# Reading a minibinder's interface with an usher protein

The target was the usher protein of *Haemophilus influenzae*.

Target sequence: MIDFETKRNRLVLFNLTRTNGELLPMASEAYDEQGQFVGYVVQNGVLFAGGLQQPKGTIKVSWGNGEQNQCHFDYSVNLDNATQMQQYEKVCQ

Starting minibinder: SYEDYLKSIKLLVGVAEPRPNRMSPKDKKEVMRLVRKAAKEAIKNGTSILGFMMRIQEIIDKVLN

This is the structural model for those sequences.
Amino acid sequence: MIDFETKRNRLVLFNLTRTNGELLPMASEAYDEQGQFVGYVVQNGVLFAGGLQQPKGTIKVSWGNGEQNQCHFDYSVNLDNATQMQQYEKVCQ
Amino acid sequence: SYEDYLKSIKLLVGVAEPRPNRMSPKDKKEVMRLVRKAAKEAIKNGTSILGFMMRIQEIIDKVLN
């Protein structure tokens, strides 16, 4: 049944800023479009994401309840040919 | 700050922890064992956050290969 796990366990780095230029809070939680947890924001606004099921989609980042404590960004990553960690710059709106 | 560094290492261990069921339970346990060991080494040696992220990826690749 190993062959049914076609998803790659690739880790992706997103360098995030908010529209006002501020860094996202450390320990902010990131979720995919299915509501699956995909990572944490660590120091310097860096989201370390794992378990992306699709090469394209939207990630929601949350640090509390309510719309004022969340933002989102669209991503498009190349998981097919990566032999090293992929990094992307994104604004989280 | 060094406090932010330590917190970041702890959070990165949590990212390596499989929330989606993306690997067998046996492989999950081995990945987490190795990641936790690598976290202790990173703290001891002052490994950068990026360096530790890269180490996590290496561990996952080795266990799944």

All structures here were modeled, and every effect on binding is a computed estimate that has not been tested by experiment.

## Helix 1 and helix 3

The first step made two edits in binder helix 1, D to E at position 4 and L to F at position 11, and scored far below the starting design. Binder D4 had rested against target M26, while binder L11 had nestled among target A27, Y40 and V42. Both replacements were larger and might have crowded these sites, but the variant could not be placed reliably, and neither edit was isolated. The start remained the running best.

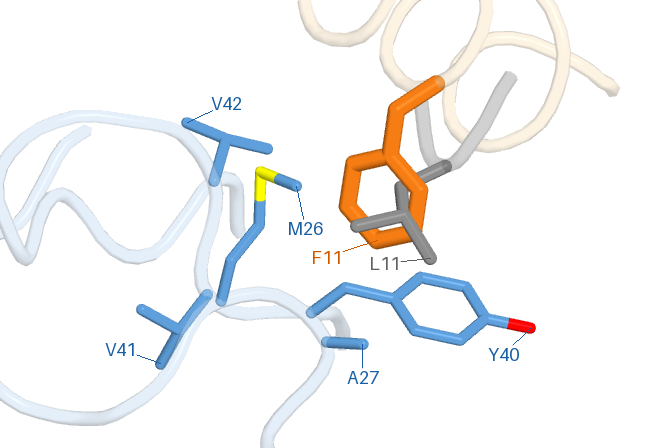
The L to F edit at binder position 11 near target A27, Y40 and V42, with the old side chain in gray, the new one in orange and target residues in blue. Dashes in these pictures mark polar contacts in a single prediction; the discussion ignores those that don't recur across predictions.

Step 2, D to E at position 61 in helix 3, also scored far below the running best. Binder D61 had formed a salt bridge with target R10. Glutamate kept the negative charge but added a methylene group, so the charge's placement may have mattered. Without a dependable model of the complex, that remained an inference.

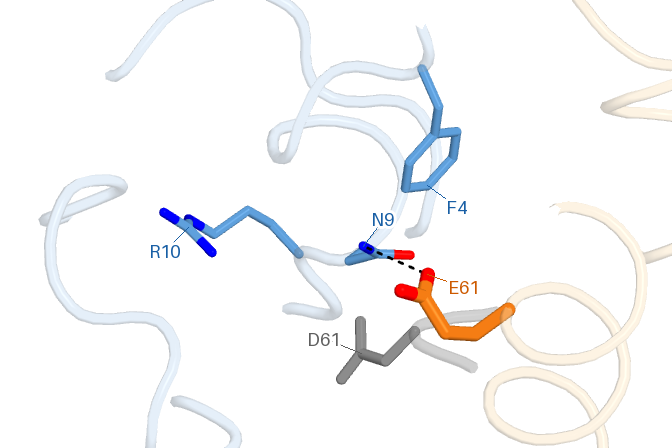
The D to E edit at binder position 61, with target F4, N9 and R10.

In step 3, I to Q at position 60 left the design far below the running best. This helix 3 isoleucine had lain against target N9 and L11. No trustworthy pose emerged, but a flexible, polar amide was plausibly a poor partner for the target's leucine.

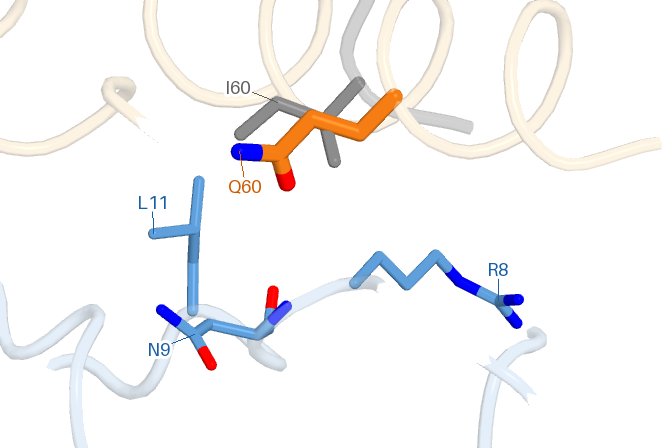
The I to Q edit at binder position 60, near target R8, N9 and L11.

Step 4 paired S to L at position 8 with Q to L at position 57 and scored far below the running best. In helix 1, binder S8 had touched target V42 and hydrogen-bonded to the backbone of target Q43. In helix 3, binder Q57 had bonded to the target backbone at N9 and L11. Leucine side chains cannot make such bonds, so either edit could have hurt, and the variant's placement was too uncertain to say more.

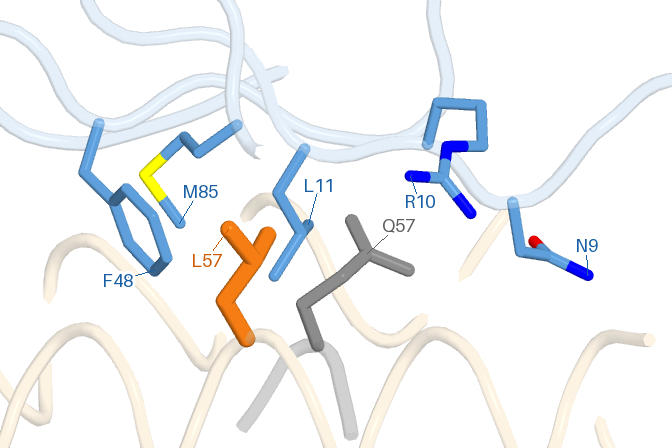
The Q to L edit at binder position 57, overlaid on the earlier pose beside target N9, R10 and L11.

## The loop and the contacts to either side

Step 5 changed R to S at position 22, in the loop after helix 1, and scored above the running best. The arginine had hydrogen-bonded to the backbone of target R8 and G51, whereas serine only grazed target E5, R8 and N9. Elsewhere, binder R19 gained contact with target Q36 and a bond to the backbone of target G50. Binder I49 reached target F48, although binder L12 left target V42. A smaller residue may have let its neighbors settle more favorably, and the edit was carried forward.

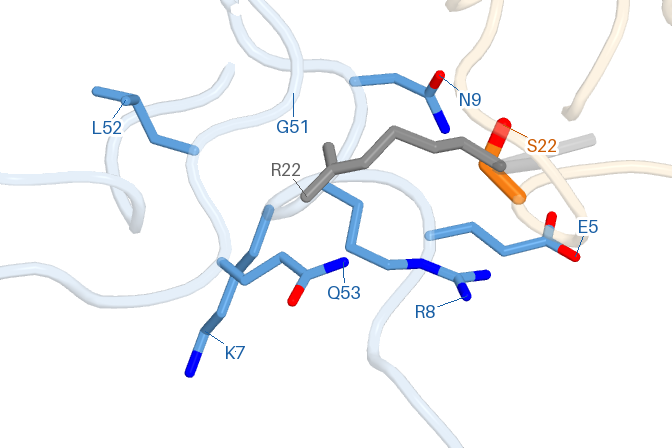
The R to S edit at binder position 22, among target E5, R8, N9 and G51.

With D to S at position 4, step 6 fell far below the new running best. Aspartate had leaned on target M26, but serine scarcely reached it, and binder I49 also lost target F48. Serine was perhaps too short to support this end of helix 1.

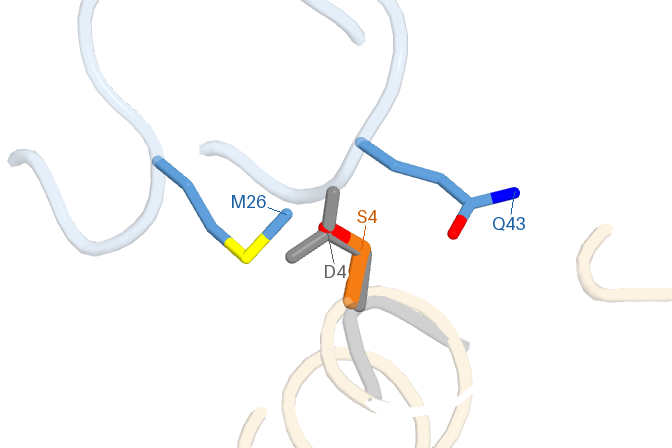
The D to S edit at binder position 4, with target M26 and Q43.

Step 7 tried Q to S at position 57, which scored far below the running best. Glutamine had hydrogen-bonded to target R10 and to the backbone of target N9 and L11, while serine merely brushed target L11 and M85. The backbone bond from binder Y5 to target Q43 also disappeared. Glutamine's amide can donate and accept hydrogen bonds well away from its helix, a reach that serine probably could not match.

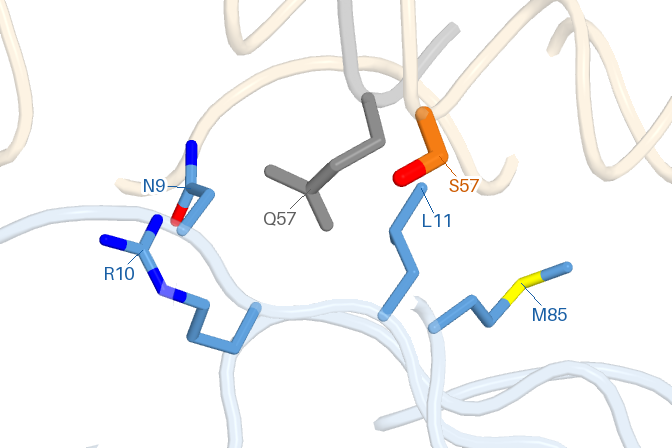
The Q to S edit at binder position 57, facing target N9, R10, L11 and M85.

## Where helix 1 meets the loop

In step 8, P to H at position 18 put the design far above the running best. At the end of helix 1, proline had made only glancing contact with target N9, whereas histidine lay against target F37. Binder R19 gave up its bonds to the target backbone but rested on target G50, binder P20 met target Q36, and binder L12 regained target V42. Pairing two aromatic rings likely helped, and removing proline's backbone constraint may have contributed. H18 joined S22 in the running best.

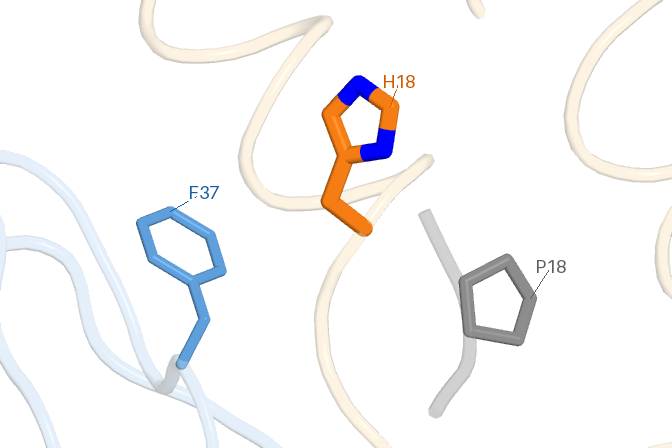
The P to H edit at binder position 18 beside target F37, with the old binder overlaid on the new pose.

Step 9 combined D to L at position 4 with P to A at position 20 and scored about level with the running best, so neither was kept. Leucine preserved the contact with target M26, suggesting that reaching it mattered more than carrying a charge. Alanine lost proline's contacts with target Q36 and G51, while binder S8 and H18 gained hydrogen bonds to the target. The edits could have been individually mild or could have offset each other.

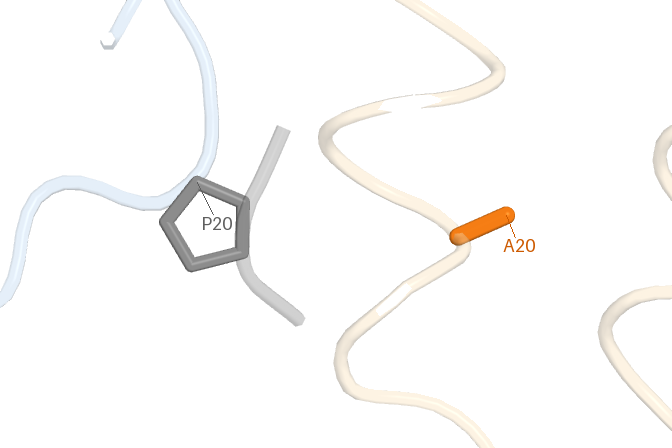
The P to A edit at binder position 20, with the old binder overlaid on the new pose and no target residue near enough to draw.

The edits of step 10, P to S at position 20 and Q to N at position 57, together scored below the running best. Binder S20 found no lasting partner. Binder N57 still touched target L11 but lost the bonds to the target backbone, presumably because its amide sat on a shorter stalk. That agreed with step 7, although the loop edit may have shared the blame.

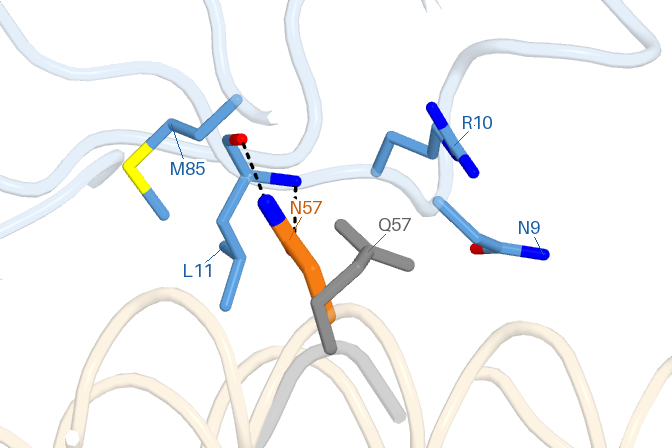
The Q to N edit at binder position 57, with target N9, R10, L11 and M85.

Step 11 introduced L to A at position 11 and R to M at position 19, and it came in below the running best. Alanine kept contact with target Y40 but no longer reached target A27 or V42. In the loop, methionine retained target G50 and added target L11. Thinner hydrophobic packing under helix 1 was a plausible cost, but this step did not separate the edits.

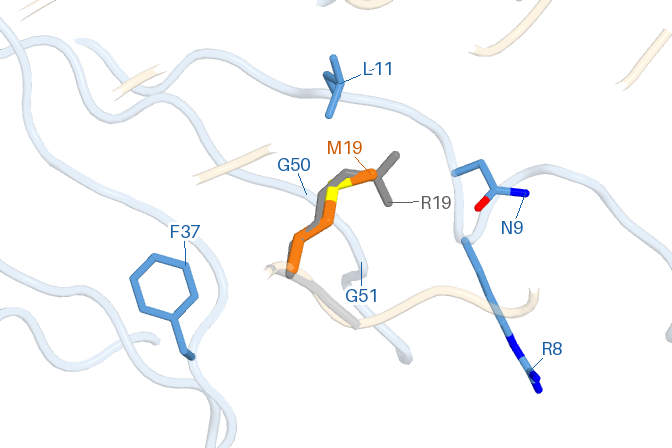
The R to M edit at binder position 19, near target N9, L11, F37 and G50.

## Side chains facing target Y40 and N9

Step 12 made the L to F edit at position 11 alone and scored far below the running best. Leucine's fit against target A27, Y40 and V42 gave way to a complex with no well-defined arrangement. Read alongside the alanine variant, this suggested a site suited to a medium-sized hydrophobic group, with little room for a rigid ring.

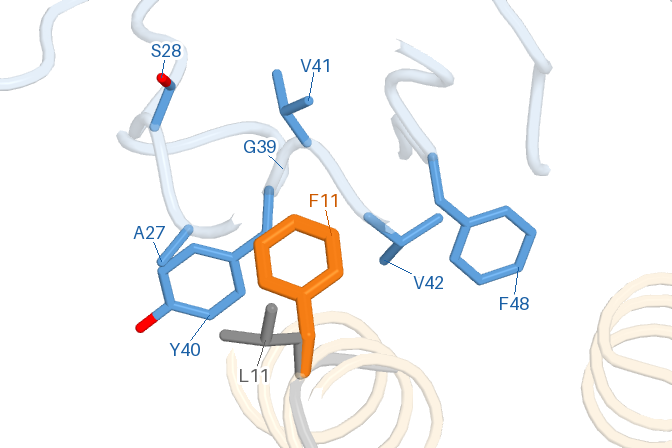
The L to F edit at binder position 11, overlaid on the earlier pose near target A27, Y40 and V42.

After S to Q at position 22 in step 13, the design scored below the running best. By then, binder S22 was hydrogen-bonding to target N9 and the backbone of target E5, both of which glutamine only skimmed. As with arginine, the longer side chain seemed to suit this loop position less well.

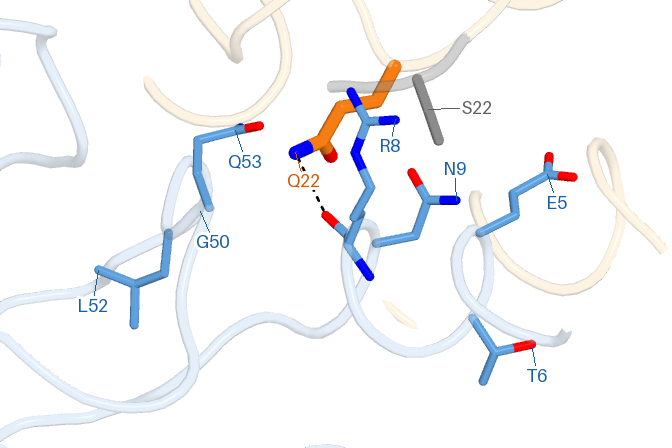
The S to Q edit at binder position 22, among target E5, R8, N9 and Q53.

Step 14, I to M at position 60, landed below the running best. Isoleucine had pressed against target L11, but methionine held no consistent contact. Since glutamine had also fared poorly here, isoleucine's compact, branched shape probably mattered beyond its hydrophobicity.

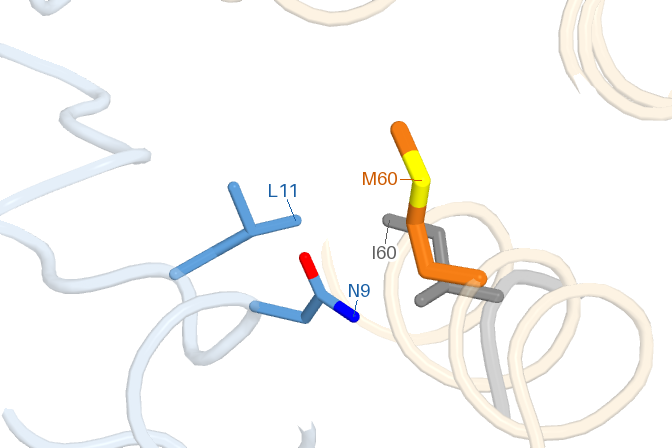
The I to M edit at binder position 60, beside target N9 and L11.

## Around target V42 and F48

Step 15 joined L to M at position 12 with I to L at position 56, and the pair scored far below the running best. The original residues had met target F48 from different helices, with binder L12 also touching target V42 and binder I56 touching target L11. Both edits preserved hydrophobic character, which hinted at a problem of shape, but no reliable pose showed which was responsible.

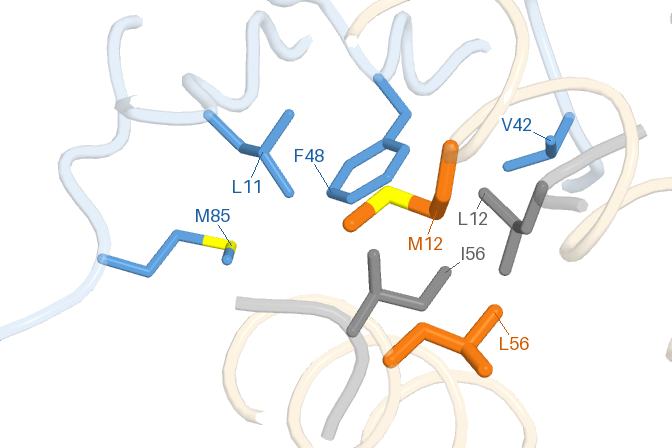
The edits L to M at binder position 12 and I to L at position 56, overlaid on the earlier pose with target L11, V42, F48 and M85.

In step 16, S to R at position 8 scored far below the running best. Serine had sat against target V42 while bonding to the backbone of target Q43. The variant's position on the target was unresolved, but arginine, like leucine earlier, may have been too bulky for such a close approach.

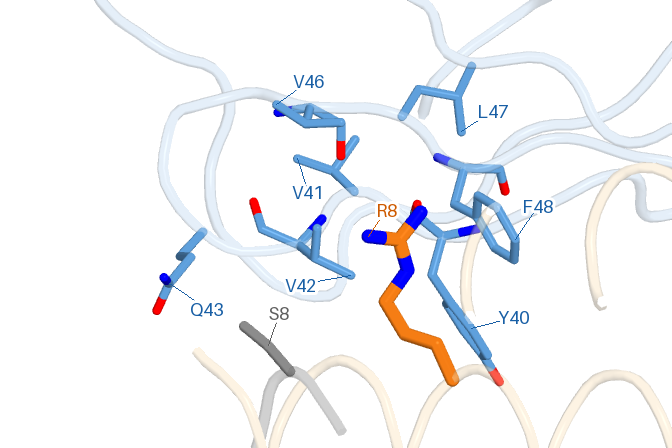
The S to R edit at binder position 8, overlaid on the earlier pose near target Y40, V42, Q43 and F48.

Step 17 brought together R to M at position 19 and M to A at position 53. It scored above the running best, and both edits were kept. Binder M19 retained target G50 and added target N9. In helix 3, binder A53 lost methionine's contact with target L13 but still met target F48 and M85. Binder I49 shifted from target Q43 to F48, while binder L12 lost target V42 and binder V15 lost target F48. Repacking around that ring may have helped, but neither edit was tested alone, and M19 had also appeared in the lower-scoring pair of step 11.

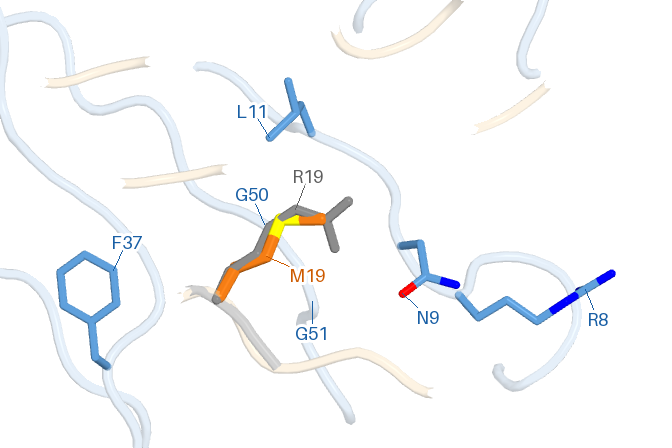
The R to M edit at binder position 19, with target N9, L11, G50 and G51.

## The interface as a whole

The step 17 design was the best overall and scored far above the start in predicted binding. It carried P to H at position 18, R to M at position 19, R to S at position 22 and M to A at position 53.

Final sequence: SYEDYLKSIKLLVGVAEHMPNSMSPKDKKEVMRLVRKAAKEAIKNGTSILGFAMRIQEIIDKVLN

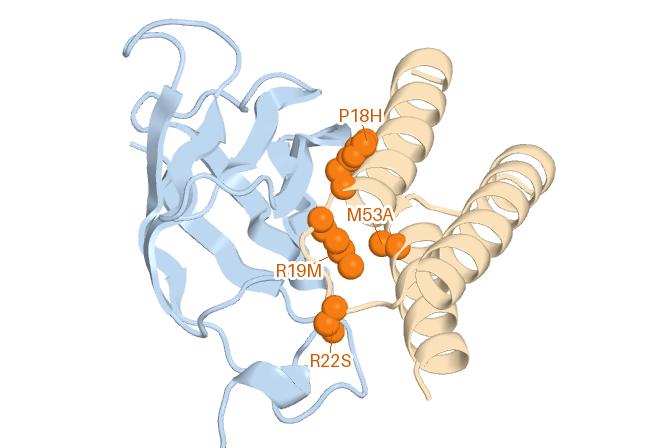
The whole final complex, with the target in pale blue, the binder in pale orange and side chains that differ from the start as orange spheres.

Along binder helix 1, the predictions favored a residue at position 4 able to reach target M26, a small hydrogen-bonding serine at 8, leucine at 11 against target A27, Y40 and V42, and histidine at 18 against target F37. In the binder loop they favored a short polar side chain at 22, and methionine at 19 when paired with alanine at 53 in helix 3.

On that helix, they favored glutamine at 57 to reach the backbone of target N9 and L11. Binder I60 and D61 were also preferred to their replacements, although neither held a clear target contact in the final model. Binder L12, I49 and A53 gave target F48 hydrophobic surroundings, and binder I56 covered target L11.

The predictions argued against added bulk at binder positions 8 and 11, long side chains at 22, and shortening at 4 or 57. They also discouraged treating similar residues as interchangeable, whether glutamate for aspartate at 61, methionine for isoleucine at 60, or the paired hydrophobic swaps at 12 and 56.